# Designing a nanobody against a DUF2564 domain-containing protein

The nanobody covers a mostly helical surface of this DUF2564 domain-containing protein, formed by two separate stretches of the target's chain. Nothing was tested at the bench: structures and effects on binding are all model predictions.

Target: MTTRYDSSLQSQNSVSQAQNAVEKLHNAVSSALSHPTGQMIEQAHNRLAHTEQAVRQAGLAENRQAVELAEEMLAEEKSRLASLTSEEGKSNS

Starting nanobody: EVQLVESGGGVVQPGGSLRLSCVASRITSSSKYRAWYRQTPGNQRDWLATITRRGRTAYADSVKGRFTVSRDNAKNTVYLQMNSLRPEDTALYYCRDNSNDYWGQGTLVTVSS

Here is the predicted structure of the unmutated complex.
Amino acid sequence: MTTRYDSSLQSQNSVSQAQNAVEKLHNAVSSALSHPTGQMIEQAHNRLAHTEQAVRQAGLAENRQAVELAEEMLAEEKSRLASLTSEEGKSNS
Amino acid sequence: EVQLVESGGGVVQPGGSLRLSCVASRITSSSKYRAWYRQTPGNQRDWLATITRRGRTAYADSVKGRFTVSRDNAKNTVYLQMNSLRPEDTALYYCRDNSNDYWGQGTLVTVSS
């Protein structure tokens, strides 16, 4: 998903975009954990990359509480997804 | 599975107030965050506010200063107090908990003269 902002103005939606992205990431990671196919894992990684971009873009926003919460949520989802990738690698070894 | 029920929506005039409720069927140890979203026809759901189990809060810029999220742990309930309502706040309001994978029915808020 493309992060949208108005280049002539400081985006007031960057924090909301990050929070929405983390929610969608949570769903994608949960789906991959429940149904760990290559397609679902790939889709979860793609969602992770988009979410990392969105959270990075929100990182300097004045709304510090919302930014910090989004960063914590992202770290949790990243850890959840990494555990699935690690488990799959061990199974194939 | 945790079920969440949203309630408290209604019709109010601009400048009015409403309090929404989000009641959970049970407490689980995996519940860390509960959040409010809203959706208008033809648009995706937008995040509004989050409250953590310990009471940390965060708000979307569009509602900061007007909306307040709070929780009553004894009742497994999170509230959204909405003040200074505007016609653009008209939407279907949803509650999510991080331990829940499904959207509920939502509760409709209509702000009109």

Numbering is sequential along each chain, not an antibody scheme. Each step makes a replacement in the incumbent, the best design so far, and is ranked against it.

## Step 1

Q: The binder's Y59, in CDR2, hydrogen-bonds through its backbone to target N63. How does Y59T fare?

A: It ranks higher and becomes the incumbent. Threonine keeps the same bond, so the contacts do not explain the gain.

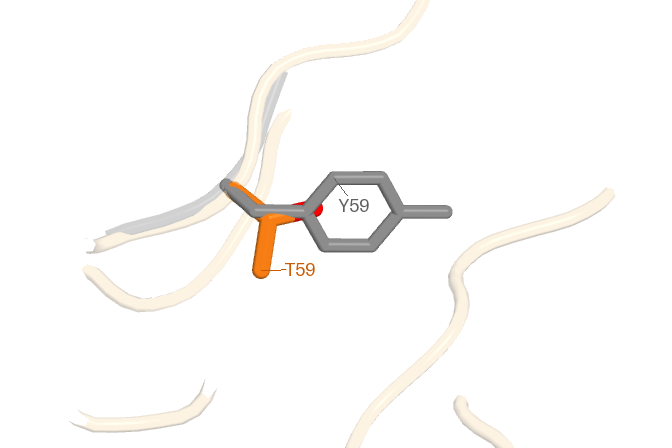
Y59T has no target residue near enough to draw; close-ups show old side chains in gray, new ones in orange and target residues in blue. Throughout, dashed lines are the polar contacts of just the one model drawn; only those that persist from model to model count as bonds in the text.

## Step 2

Q: Y33, in the binder's CDR1, rests against target M73. What follows from Y33N?

A: The design ranks far lower and is dropped. Asparagine hydrogen-bonds to target E23, but the binder moves, and its K32 loses a salt bridge to target E76. The ring probably helps seat the binder.

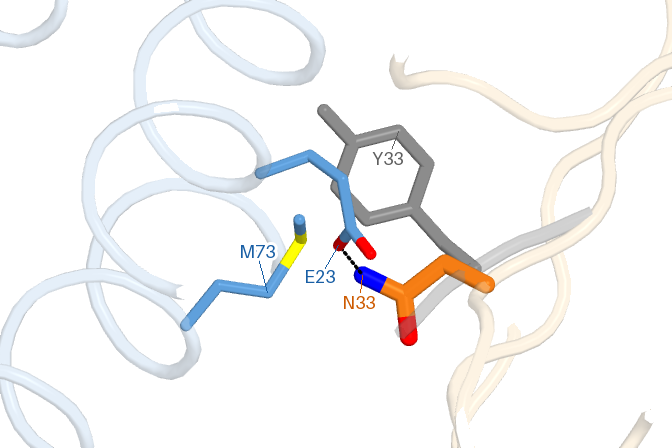
Y33N with target E23 and M73, the old binder overlaid on the new pose.

## Step 3

Q: The binder's N98, in CDR3, only grazes target H26. What does N98M do?

A: It ranks far lower, leaving the incumbent in place. Methionine reaches target E23, H26 and M73, while binder Y37 and W103 lose E23 and binder W47 loses its bond to target N20. The longer side chain may unsettle these contacts.

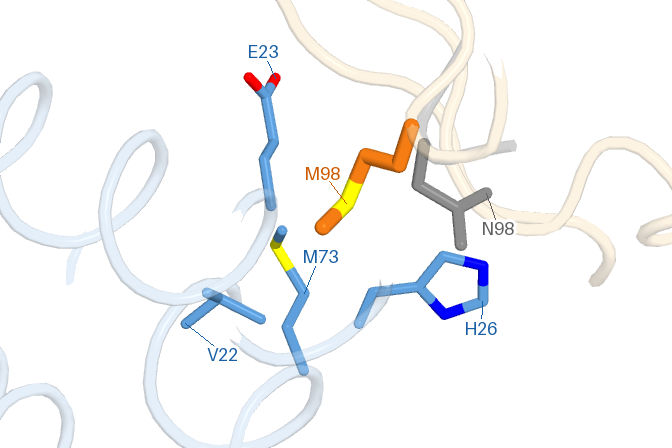
N98M with target V22, E23, H26 and M73, the old binder overlaid on the new pose.

## Step 4

Q: R56, in the binder's CDR2, forms a salt bridge with target E72. Where does R56E land?

A: Lower, so arginine stays. Glutamate puts a negative charge beside E72, and losing the attraction is the likely cost.

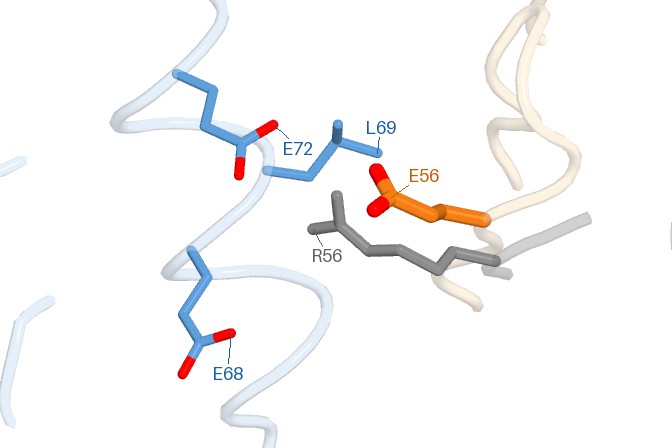
R56E with target E68, L69 and E72.

## Step 5

Q: The binder's T59 bonds to target N63 through its backbone. Does T59S matter?

A: The ranking is about level, and threonine stays. Serine retains the bond, suggesting that threonine's methyl group adds little.

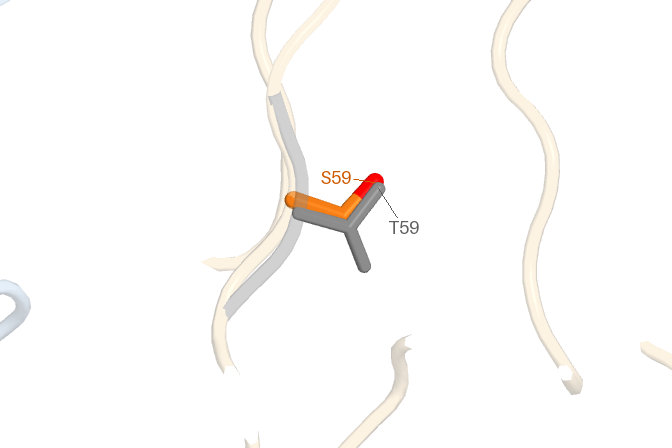
T59S, with no target residue near enough to draw.

## Step 6

Q: What happens when R56N replaces the binder arginine paired with target E72?

A: This variant ranks far lower and is discarded. Short, neutral asparagine finds no lasting partner. Repulsion is not needed for a drop, so the missing salt bridge probably matters in itself.

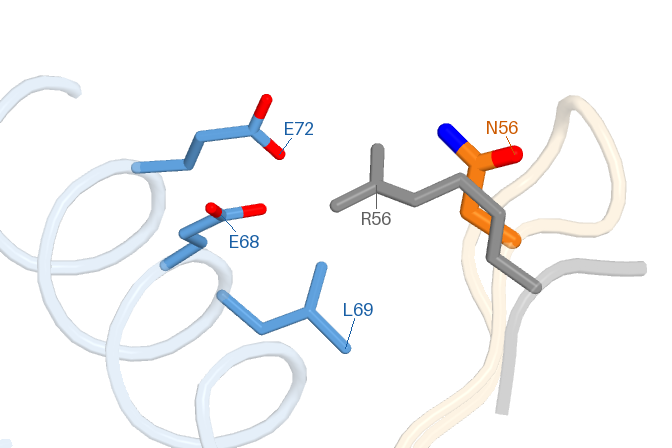
R56N with target E68, L69 and E72.

## Step 7

Q: R96, in the binder's CDR3, forms a salt bridge with target E23 and a hydrogen bond with N27. How does R96W compare?

A: It ranks higher and is carried forward. Tryptophan lies against target E23, H26 and M73, while binder Y33 gains contact with target L69 and a hydrogen bond to E76. Covering this patch with a broad ring apparently outweighs the lost polar bonds.

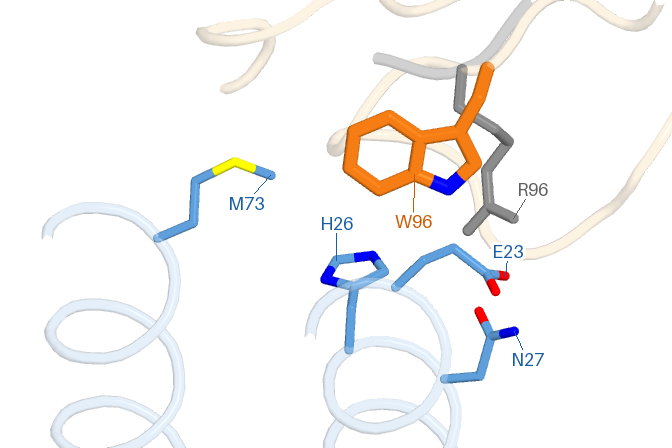
R96W with target E23, H26, N27 and M73.

## Step 8

Q: The binder's D101, in CDR3, hydrogen-bonds to target H26 and S30. What comes of D101Y?

A: A higher rank makes this the new incumbent. Tyrosine settles against target N27 and S30 and bonds to N27 through its backbone; binder N100 adds a backbone bond to target H26. The ring probably helps CDR3 lie along the helix.

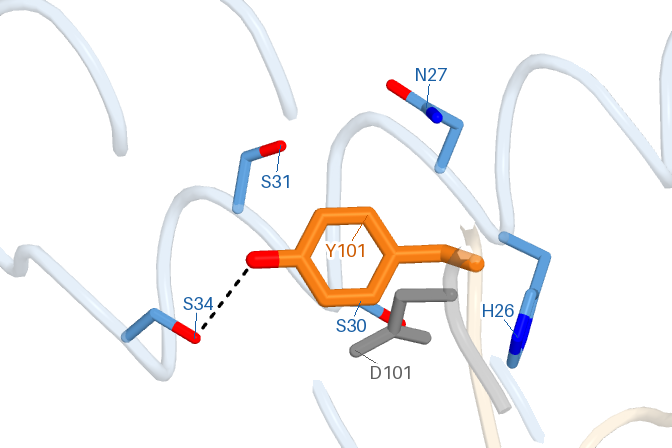
D101Y with target H26, N27, S30, S31 and S34.

## Step 9

Q: T59R puts a long, charged side chain where the binder's backbone meets target N63. What is the effect?

A: The rank is essentially unchanged, and T59 remains. The backbone bond persists, and arginine finds no additional partner, which likely explains the tie.

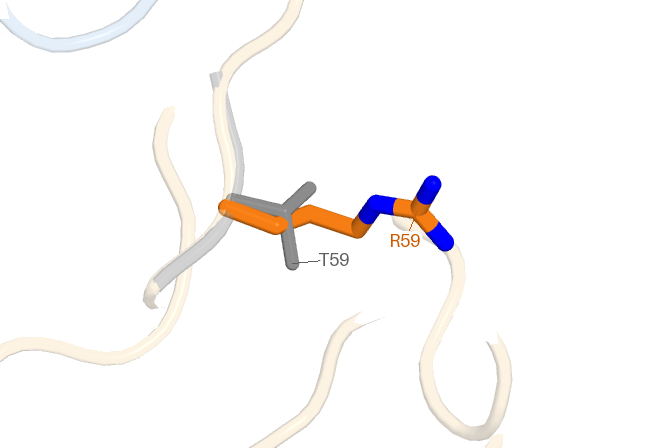
T59R, with no target residue near enough to draw.

## Step 10

Q: The binder's Y33 now contacts target L69 and M73. How does Y33N do in this setting?

A: It ranks far lower and is set aside. Asparagine only brushes those residues, and binder Y101 loses its bond to target N27. A small polar group seems a poor cover for this hydrophobic patch.

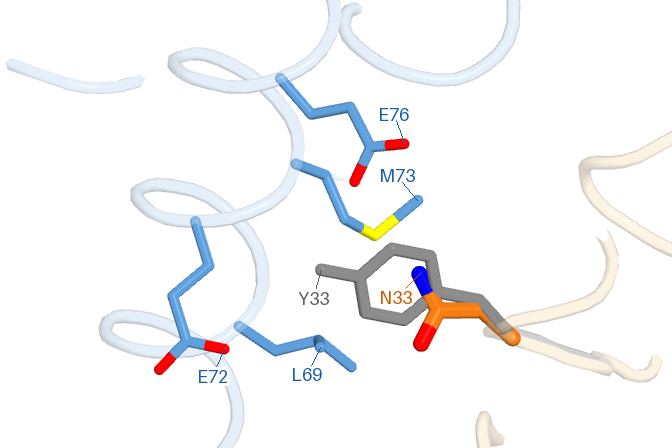
Y33N with target L69, E72, M73 and E76.

## Step 11

Q: The binder's R56 still pairs with target E72. What does R56N do alongside W96 and Y101?

A: The design ranks lower, so R56 is kept. Asparagine again makes no stable contact, and binder Y101's bond to target N27 disappears. The salt bridge still appears valuable.

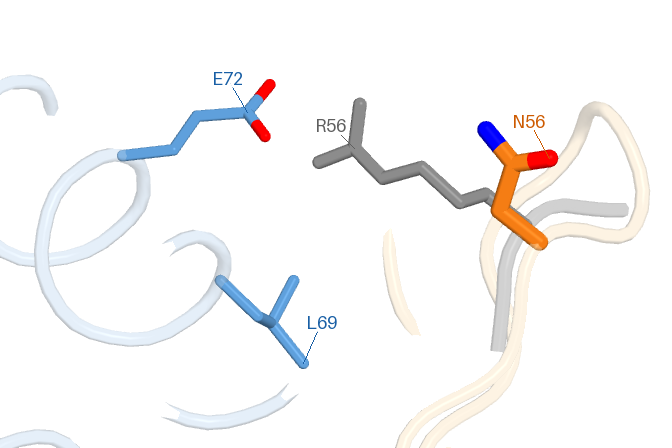
R56N with target L69 and E72.

## Step 12

Q: Y33F removes the hydroxyl from the binder ring lying against target L69 and M73. What results?

A: The designs rank about equally, and tyrosine stays. Phenylalanine contacts target E72 and M73, while binder T52 picks up target L69. The ring seems to matter more than its hydroxyl.

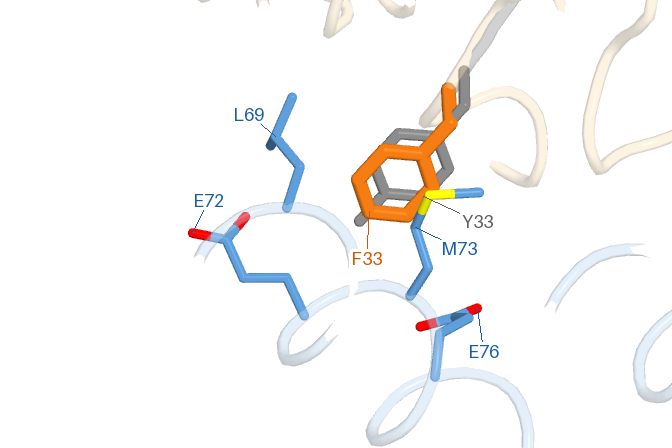
Y33F with target L69, E72, M73 and E76.

## Step 13

Q: T50, in the binder's CDR2, touches target L69. How does T50Y turn out?

A: It ranks far lower and is not kept. Tyrosine hydrogen-bonds to target Q19 and presses against Q19 and M73, but leaves L69. The ring may be too bulky here, though the contacts alone do not explain so large a fall.

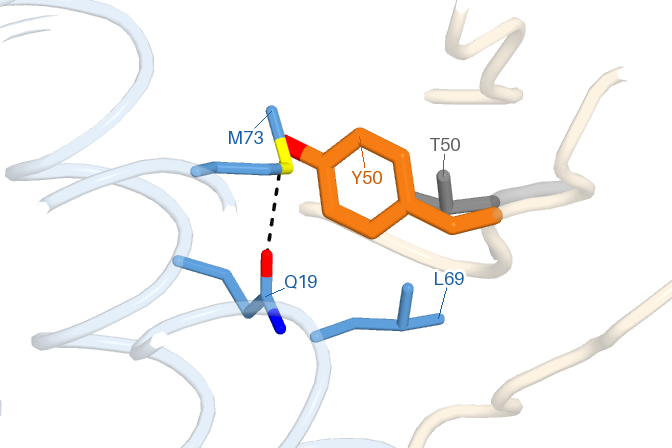
T50Y with target Q19, L69 and M73.

## Step 14

Q: T59A trims the binder residue whose backbone bonds to target N63. Does the rank move?

A: Hardly, so the incumbent stands. Alanine keeps the bond, as serine and arginine did, consistent with a backbone role. Why tyrosine ranks lower remains unexplained.

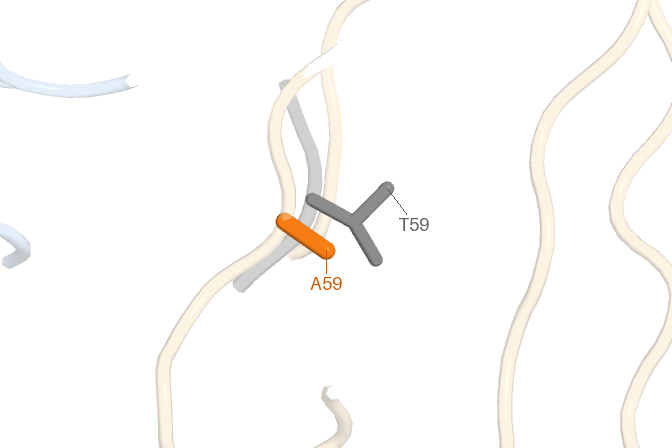
T59A, with no target residue near enough to draw.

## Step 15

Q: A58, in the binder's CDR2, sits against target Q65 and A66. What does A58L bring?

A: The variant ranks far lower, and alanine stays. Leucine contacts target A66 and L69. Despite new framework contacts, binder D46 loses target N20, binder W47 loses target A66, and binder T59 loses target N63. The extra bulk probably disrupts a close fit.

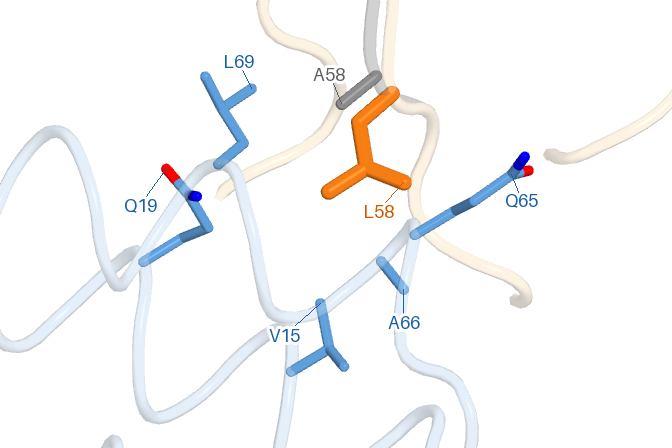
A58L with target V15, Q19, Q65, A66 and L69.

## Step 16

Q: The binder's N98 now has a backbone hydrogen bond to target H26. How does N98K place?

A: It ranks lower and is dropped. Lysine keeps that bond, leans on H26 and forms salt bridges with target E76 and E77. However, binder N100 and Y101 lose their backbone bonds to target H26 and N27. As with methionine, a longer side chain seems to gain contacts at other residues' expense.

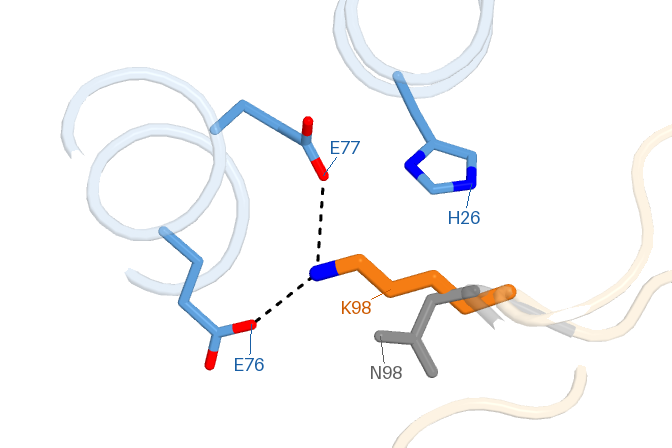
N98K with target H26, E76 and E77.

## The final design

The best design combines Y59T, R96W and D101Y. It ranks far higher than the start, and its interface is predicted with confidence.

Final nanobody: EVQLVESGGGVVQPGGSLRLSCVASRITSSSKYRAWYRQTPGNQRDWLATITRRGRTATADSVKGRFTVSRDNAKNTVYLQMNSLRPEDTALYYCWDNSNYYWGQGTLVTVSS

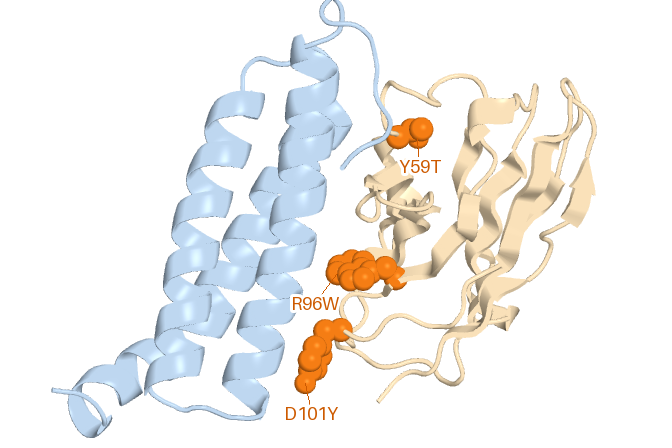
The final complex, with the target pale blue, the binder pale orange and side chains that differ from the start as orange spheres.

## What this target wants

The predictions favor aromatic side chains at selected binder positions: tyrosine or phenylalanine at 33 against target M73, tryptophan at 96 across target E23, H26 and M73, and tyrosine at 101 along target N27 and S30. They also favor R56 opposite target E72. Binder position 59 meets target N63 through its backbone and accepts threonine, serine, alanine or arginine.

In the model, binder K32 pairs with target E76, and framework residues Y37, D46, W47 and W103 support the interface around target Q19, N20 and E23, although none of these binder positions was varied.

The predictions argue against a small polar residue at binder position 33, losing the positive charge at 56, enlarging T50 or A58, and lengthening N98. New contacts tend to help only when the surrounding fit survives.